# Nanobody mutations against a pyridoxamine 5'-phosphate oxidase family protein

The target is a pyridoxamine 5'-phosphate oxidase family protein from an Anaerolineae bacterium. Its site is formed largely by a helix near the N-terminus and another in the second half of the chain, with an adjoining strand and the C-terminal tail.

Target sequence: MASLTTLESLLARFAAAECSWISSVRPDGRVHSVPVWHVWTNGRAYIVTKDNAVKVGNIASNPNVVVALPDPFDPFIIEGVALLKQTISPEVAGFFKVKYDWDPANDTDYSTLIEIRVNKVLAWGKHGDGRWTAADIAGLYAS

Starting nanobody: DVQLVESGGGLVQPGGSLRLSCAASESTFSGYLVAWYRQGPGEQRELVAVIGTRGNTLYADSVKGRFTISRDNAKNMVYLLMSNLRPEDTAVYYCNRLGGAPWGQGTQVTVSS

This is the structural model for those sequences.
């Protein structure tokens, strides 16, 4: 079993990483994958996007998503379930502001929040190997 | 394995100042977002301040204007300058990489007249 210390270190790297790729499934079953900005806080990943983005329509019909860091030689992959929201809490907006110097609450073009609950984390790179479950994530954020 | 160790706490009178330090054992500390948290007796741990890799900052409303988070990447240090301290600031203060754990021992700040 992979250690929770390794998971914690990998999540800190994910929180700091500039961008990630989100994959979603179109209504006809074809895959869609695009780069995004993301934040990580309180055991969840957050993405802000335009209301008319293809991934918004995809998630509305099939909430399963994958979020992955871009380096294939140091893989970090989140499998999860996405929830669409039309409001961005001040806390989440603050994390985008600190990370990217950008406040999504003040950008009318980017009004859809994607909140991702993690089902699984996979990694097998130089920063750690493992497979972790939703229970492992919950255990980290229970205290 | 990255360790962040808190120091600089103590007993101070209301209106006083303290500077907390967060020392990192790893040379790649500059690539992480770092946060200060605090936990008072019987309370849940709360976020106090965050500093980004580019130096952008975020503060809890309760400390905005009184506390300043900063970083010195060359020394692998993050600081929390606390000014105009009040009894409600009494807590154990922890630093951590945002998104990371485990928690260290923290450093006790006690504000008492």
């Amino acid at each position: 079993m992979a250690s929770l210390t390794t998971l914690e270190s990998l999540l800190a790297r994910f929180a700091a990483a500039e961008c990630s790729w989100i994959s979603s499934v179109r209504p006809d079953g074809r895959v869609h994958s695009v780069p995004v900005w993301h934040v990580w806080t309180n055991g969840r990943a957050y993405i802000v996007t335009k209301d008319n983005a293809v991934k918004v329509g995809n998630i509305a019909s099939n909430p399963n998503v994958v979020v992955a860091l871009p380096d294939p030689f140091d893989p970090f992959i989140i499998e999860g379930v996405a929830l669409l929201k039309q409001t961005i809490s001040p806390e989440v907006a603050g994390f985008f502001k600190v990370k990217y110097d950008w406040d999504p609450a003040n950008d009318t073009d980017y009004s859809t929040l994607i909140e991702i609950r993690v089902n699984k984390v996979l990694a097998w790179g130089k920063h750690g190997d493992g497979r972790w479950t939703a229970a492992d994530i919950a255990g980290l954020y229970a205290s | 394995d990255v360790q962040l160790v808190e120091s600089g706490g103590g007993l101070v009178q209301p209106g006083g100042s303290l500077r907390l330090s967060c020392a990192a054992s790893e040379s790649t500390f500059s690539g992480y977002l770092v946060a200060w948290y605090r936990q008072g007796p019987g309370e849940q741990r709360e976020l106090v301040a965050v500093i980004g890799t580019r130096g952008n900052t975020l503060y809890a409303d309760s400390v905005k204007g009184r506390f300043t988070i900063s970083r010195d990447n060359a020394k692998n240090m993050v600081y929390l300058l606390m000014s105009n301290l009040r009894p409600e600031d009494t807590a154990v203060y922890y630093c951590n990489r945002l998104g990371g754990a485990p928690w260290g021992q923290g450093t006790q700040v006690t504000v008492s007249s």

Numbering is sequential along each chain, not by an antibody scheme. The structures are modelled, so every binding effect is a prediction rather than a measurement. Each step mutates the working design, the best nanobody so far, and is compared with it.

## Step 1: aspartate for Thr57, arginine for Gly99

The nanobody's Thr57, in CDR2, grazes target Val98. Its Gly99, in CDR3, makes a backbone hydrogen bond to target Tyr141. Do aspartate and arginine in their places help or hurt?

Prediction: Neither, and the working design stays.

Asp57 remains peripheral. Arg99 lies against target Tyr141 and hydrogen-bonds to the backbone of Ser143. Nanobody Val50 gains target Phe95, while nanobody Arg97 loses target Ala12. The gains and losses may cancel.

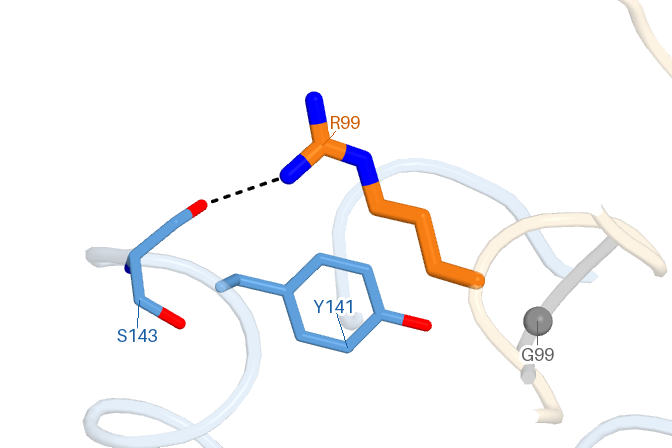
Arginine in place of Gly99 near Tyr141 and Ser143, with the old binder laid onto the new pose (old residue gray, new orange, target blue). Here and below, any dashes link polar atoms that lie close in one sampled model; some don't hold up in repeat predictions, and the text doesn't count them.

## Step 2: leucine for Tyr32, valine for Arg97

Tyr32, in CDR1, rests against target Ala12 and Arg13, and Arg97, in CDR3, also meets Ala12. How do leucine and valine in their places rate: helpful, harmful or neutral?

Prediction: Harmful, so both are dropped.

The model cannot place this variant reliably. Shorter side chains may leave the target's N-terminal helix poorly covered.

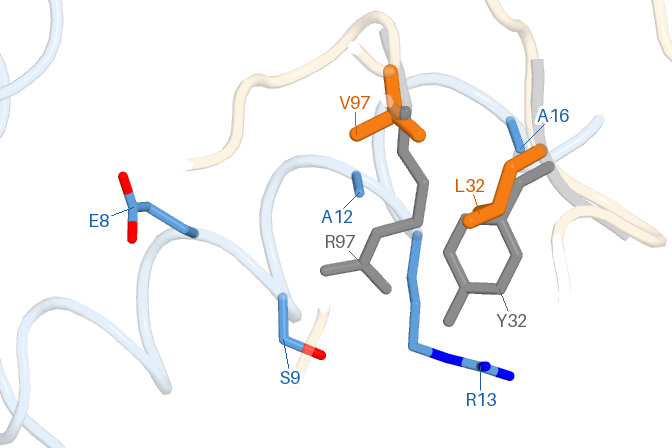
Leucine in place of Tyr32 and valine in place of Arg97, near target Ser9, Ala12 and Arg13.

## Step 3: aspartate for Tyr32, glutamine for Pro102

Tyr32 covers target Ala12 and Arg13, while Pro102, in CDR3, only brushes target Glu8. What do aspartate and glutamine here do to affinity?

Prediction: They lower it sharply and are discarded.

No dependable pose emerges. Aspartate could in principle pair with target Arg13, but it lacks a ring's broad surface. Losing proline may also loosen CDR3.

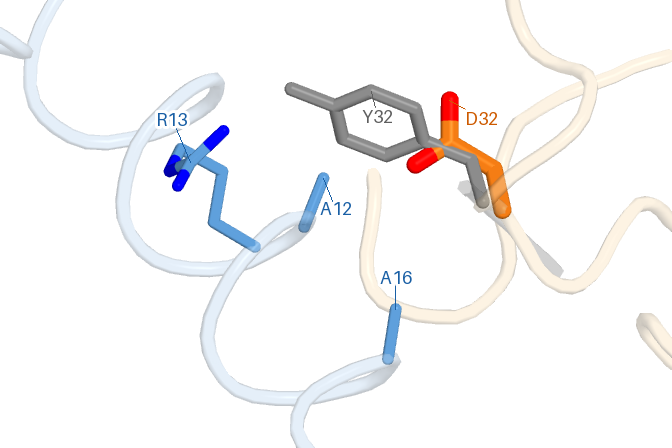
Aspartate in place of Tyr32, near target Ala12, Arg13 and Ala16.

## Step 4: serine for Gly31, arginine for Leu98

Gly31, in CDR1, skims target Ala16, and Leu98, in CDR3, sits against target Phe95. Does a variant with serine and arginine here outperform the working design?

Prediction: No, it underperforms and is set aside.

Its placement is uncertain. A long, charged side chain may fit poorly beside target Phe95, though the serine could contribute.

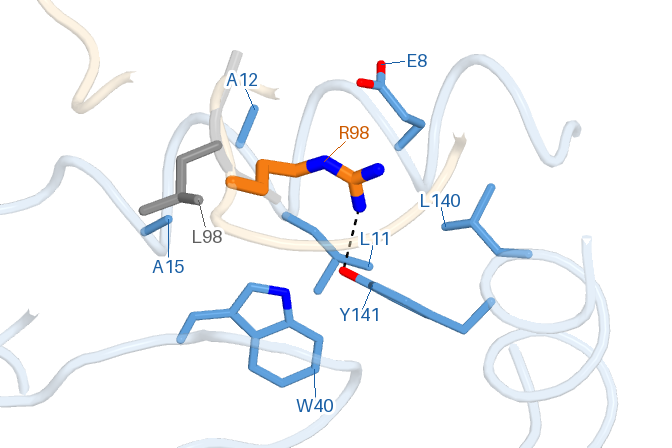
Arginine in place of Leu98, near target Leu11, Trp40 and Tyr141.

## Step 5: threonine for Arg97, arginine for Pro102

Arg97 contacts target Ala12, and Pro102 lies at the edge of target Glu8. Do threonine and arginine in their places leave binding better or worse?

Prediction: Far worse, and neither is kept.

The pose is unresolved. Any attraction between the new arginine and target Glu8 apparently cannot offset losing Arg97's reach, proline's rigidity, or both.

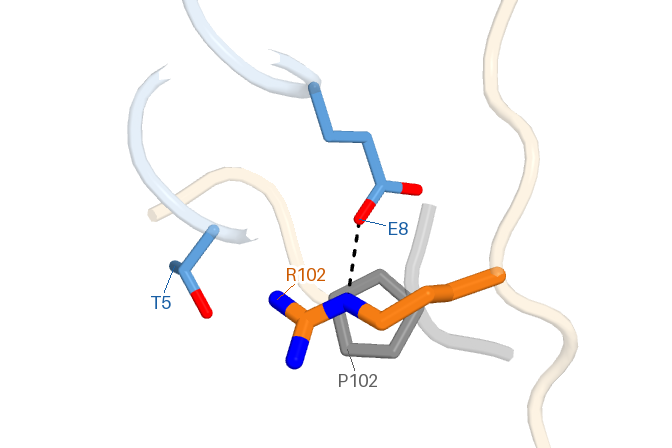
Arginine in place of Pro102, near target Thr5 and Glu8.

## Step 6: phenylalanine for Ile51, tyrosine for Arg97

Ile51, in CDR2, has slight contact with target Val98, and Arg97 leans on target Ala12. Would you expect phenylalanine and tyrosine here to destabilise the complex?

Prediction: Yes, probably severely, so the working design stands.

No trustworthy pose is found. Tyrosine lacks arginine's charge and flexibility, and phenylalanine may crowd the base of CDR2.

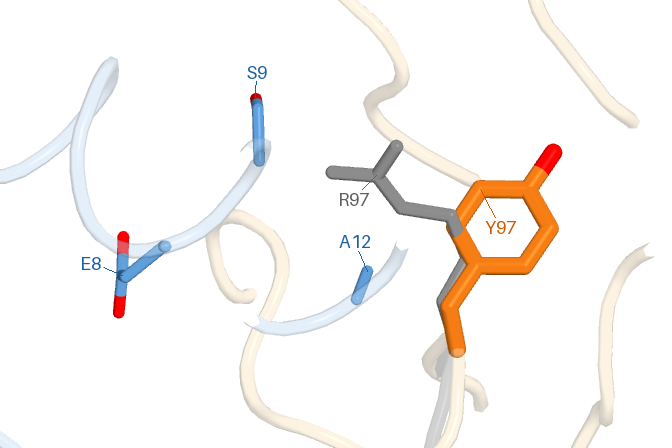
Tyrosine in place of Arg97, near target Glu8, Ser9 and Ala12.

## Step 7: valine for Tyr32, tryptophan for Leu98

Tyr32 meets target Ala12 and Arg13, and Leu98 meets target Phe95. Do valine and tryptophan in their places help or hurt?

Prediction: They hurt greatly and are dropped.

The model settles on no clear arrangement. Valine may be too small to cover the helix, or tryptophan too bulky beside target Phe95.

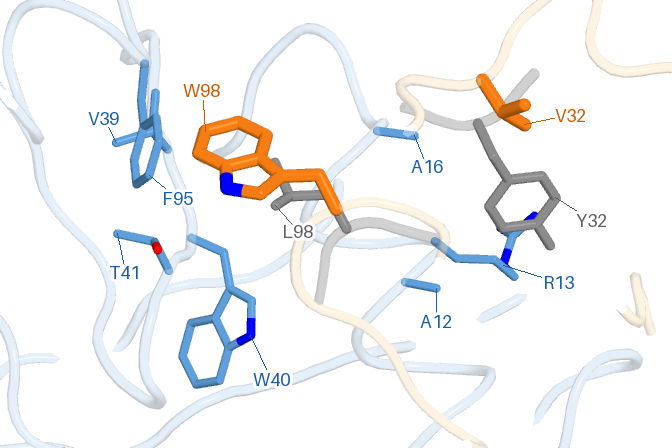
Valine in place of Tyr32 and tryptophan in place of Leu98, with target Ala12, Arg13, Trp40 and Phe95.

## Step 8: arginine for Gly52, phenylalanine for Arg54

In CDR2, Gly52 grazes target Val98, and Arg54 forms a salt bridge with target Glu18. Are arginine and phenylalanine here helpful, harmful or neutral?

Prediction: Very harmful, and both are discarded.

The pose is doubtful. Phenylalanine cannot form the salt bridge, and arginine may not fit where glycine sits.

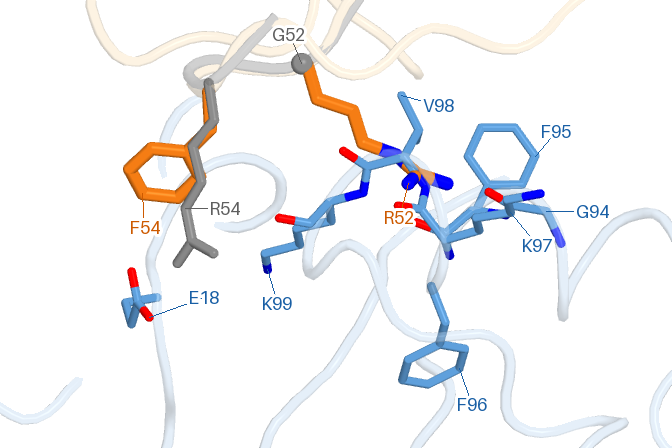
Arginine in place of Gly52 and phenylalanine in place of Arg54, laid onto the earlier pose near target Glu18 and Val98.

## Step 9: glutamate for Ile51, glycine for Ala101

Ile51 brushes target Val98, and Ala101, in CDR3, brushes target Glu8. What do glutamate and glycine in their places do to affinity?

Prediction: They raise it, and both enter the working design.

Both residues stay marginal. The nanobody's framework Leu47 gains target Phe95, while its Asn56 and Gly99 lose hydrogen bonds to target Val98 and Tyr141, respectively. These contacts do not readily explain the gain; glycine may let CDR3 settle differently.

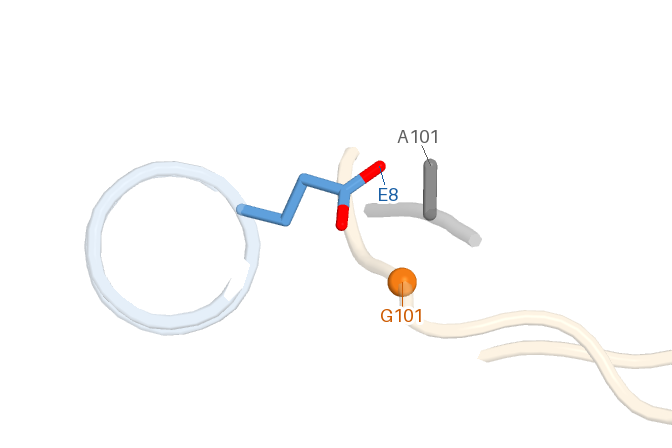
Glycine in place of Ala101, near target Glu8.

## Step 10: histidine for Asn56, arginine for Gly100

Asn56, in CDR2, now hydrogen-bonds to the backbone of target Lys97 and touches Val98 and Asp101. Gly100, in CDR3, skims target Glu8 and Ala12. Does a variant with histidine and arginine here outperform the working design?

Prediction: No, it falls far short and is dropped.

It has no reliable pose. Histidine's ring may fit poorly, or arginine may crowd CDR3 against the N-terminal helix.

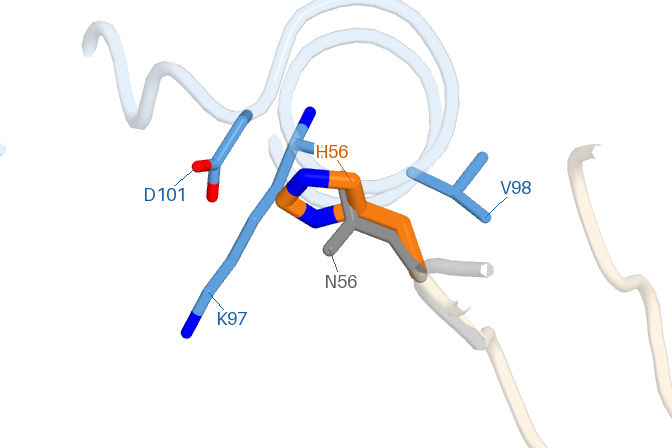
Histidine in place of Asn56, laid onto the earlier pose near target Lys97, Val98 and Asp101.

## Step 11: phenylalanine for Tyr32, leucine for Gly99

Tyr32 rests on target Ala12 and Arg13. Gly99 lightly touches target Glu8, Leu11, Ala12, Trp40 and Tyr141. Do phenylalanine and leucine in their places leave binding better or worse?

Prediction: Worse, so neither is kept.

Phe32 retains both contacts, and Leu99 makes a backbone-to-backbone hydrogen bond with target Asn42. Nanobody Pro102 gains target Glu8 and Leu140, but nanobody Leu58 loses target Phe95. Nanobody Asn56 moves its hydrogen bond from target Lys97 to Val98 and leaves Asp101. Leucine may shift the interface, though tyrosine's lost hydroxyl could also matter.

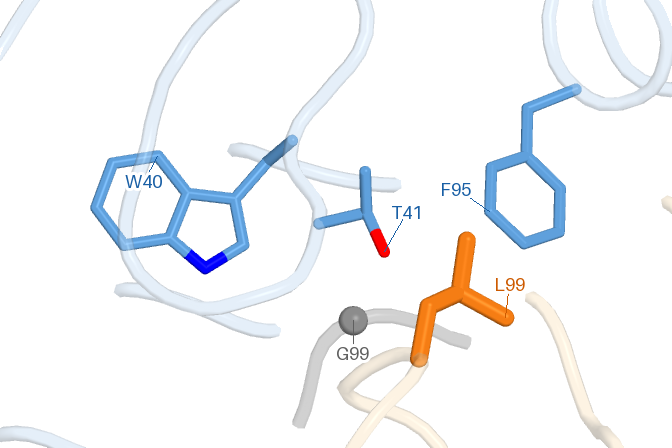
Leucine in place of Gly99 near target Trp40, Thr41 and Phe95, with the old binder laid onto the new pose.

## Step 12: leucine for Phe29, histidine for Leu98

Phe29, in CDR1, has no steady target contact, while Leu98 sits against target Phe95. Would you expect leucine and histidine here to destabilise the complex?

Prediction: No, it is likely stabilised, and both are carried forward.

Leu29 also lacks steady contact. His98 keeps target Phe95 and hydrogen-bonds to Thr41 and the backbone of Trp40. Nanobody Val50 moves from target Val98 to Phe95, and its Pro102 loses target Thr5. Its Asn56 and Gly99 regain their hydrogen bonds to target Val98 and Tyr141. A compact polar ring plausibly suits this spot better than arginine or tryptophan, although Leu29 may contribute indirectly.

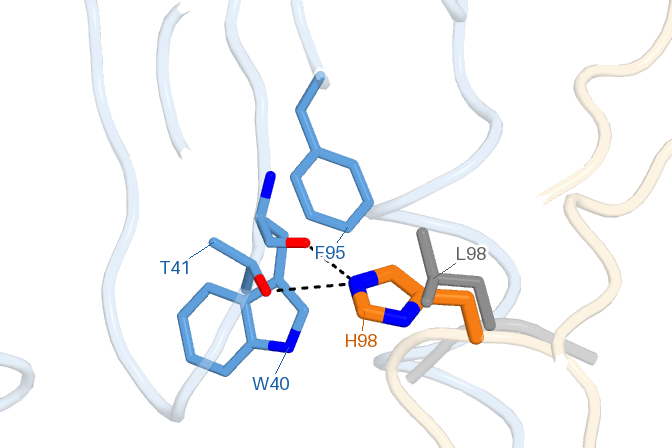
Histidine in place of Leu98, with target Trp40, Thr41 and Phe95.

## Step 13: isoleucine for both Glu51 and Asn56

Glu51 grazes target Val98. Asn56 touches the same residue and hydrogen-bonds to the backbones of target Lys97 and Val98. Does isoleucine at both positions help or hurt?

Prediction: It helps, and both join the working design.

The restored Ile51 stays peripheral. Ile56 nestles against target Lys97, Val98 and Asp101, while nanobody His98 loses its bond to target Trp40. Nonpolar contact at 56 may outweigh exposed hydrogen bonds, or removing the charge at 51 may help.

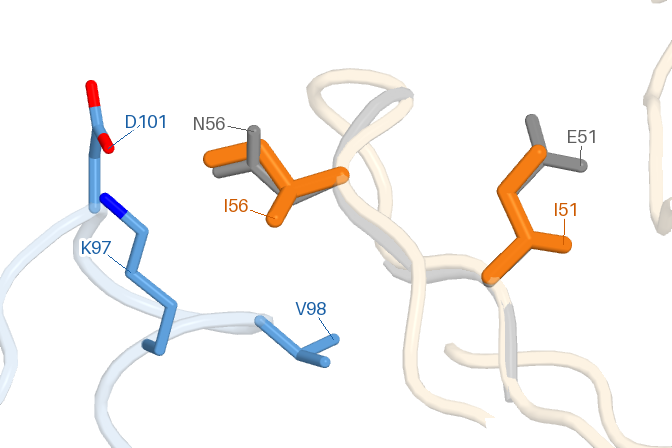
Isoleucine in place of Glu51 and Asn56, near target Lys97, Val98 and Asp101.

## Step 14: phenylalanine for Tyr32, glutamate for Arg97

Tyr32 covers target Ala12 and Arg13. Arg97 meets target Ala12 and now hydrogen-bonds to Ser9. Are phenylalanine and glutamate here helpful, harmful or neutral?

Prediction: Very harmful, and both are discarded.

Phe32 again retains its contacts, but Glu97 loses the hydrogen bond and hardly reaches target Ala12. The nanobody's Leu33 and Leu58 lose target Ala15 and Val98, respectively. Glutamate is the likelier cause, being shorter than arginine and possibly repelled by target Glu8.

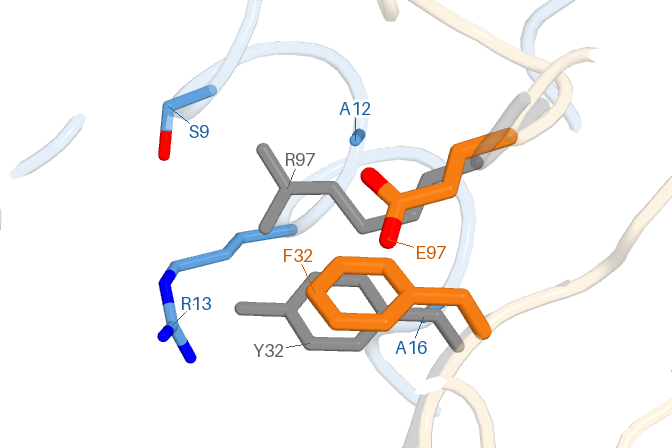
Phenylalanine in place of Tyr32 and glutamate in place of Arg97, near target Ser9, Ala12 and Arg13.

## Step 15: asparagine for both Thr57 and Gly101

Thr57 brushes target Val98, and Gly101 brushes target Glu8. What does asparagine at both positions do to affinity?

Prediction: It lowers it sharply, so the working design stays.

Both asparagines remain marginal. Nanobody His98 gains contact with target Thr41 and a hydrogen bond to Trp40, while nanobody Gly99 loses its own bond to Trp40. The nanobody's Leu33 and Leu47 lose target Ala15 and Phe95, respectively. The effect seems indirect, perhaps through a reshaped CDR3.

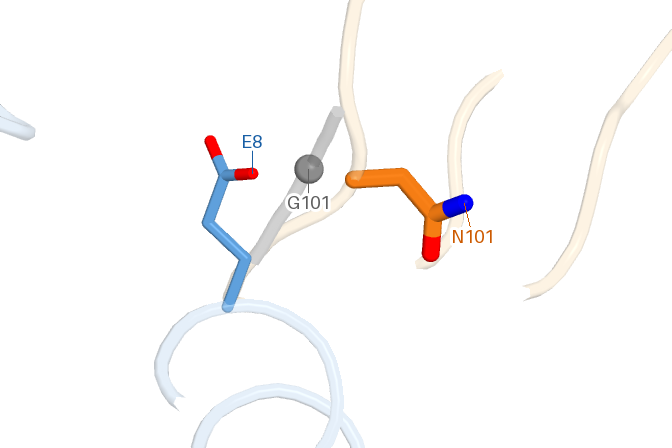
Asparagine in place of Gly101, near target Glu8.

## The final design

The best design comes from step 13, with leucine in place of Phe29, isoleucine in place of Asn56, histidine in place of Leu98 and glycine in place of Ala101. It is predicted to bind far better than the start, and its interface is modelled with confidence.

Final nanobody: DVQLVESGGGLVQPGGSLRLSCAASESTLSGYLVAWYRQGPGEQRELVAVIGTRGITLYADSVKGRFTISRDNAKNMVYLLMSNLRPEDTAVYYCNRHGGGPWGQGTQVTVSS

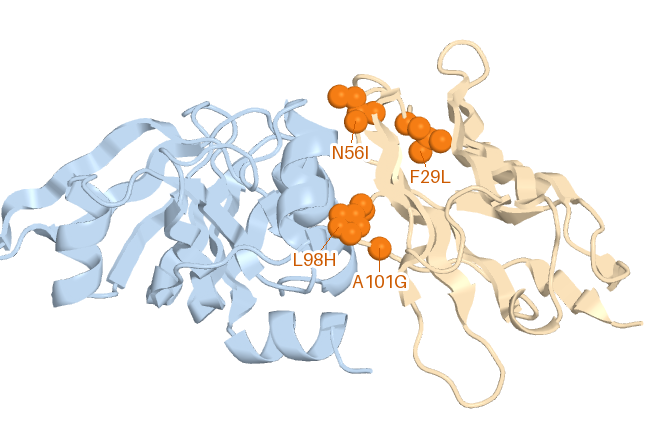
The final complex, target pale blue and nanobody pale orange, with side chains that differ from the start as orange spheres.

## What this target wants

Because the mutations come in pairs, each position's preference is an inference. Around target Phe95 and Val98, the predictions favor a nonpolar surface from the nanobody's Leu47, Val50, Ile56 and Leu58. At nanobody position 98 they favor histidine, which touches target Phe95 while hydrogen-bonding to Thr41.

Along the target's N-terminal helix, they favor keeping the nanobody's Tyr32 over Ala12 and Arg13, and its long, positive Arg97 at Ser9 and Ala12. Every variant replacing either is predicted to bind worse. Nanobody Arg54 also seems worth keeping, though it ends up against target Tyr100 rather than paired with Glu18.

In CDR3, the predictions favor glycines at 99 to 101 followed by Pro102, with Gly99's backbone bonding to target Trp40 and Tyr141. Arginine at 99 appears tolerated. They disfavor smaller, nonaromatic residues at 32, an acid at 97, arginine or tryptophan at 98, and added bulk at 52, 100 or 101.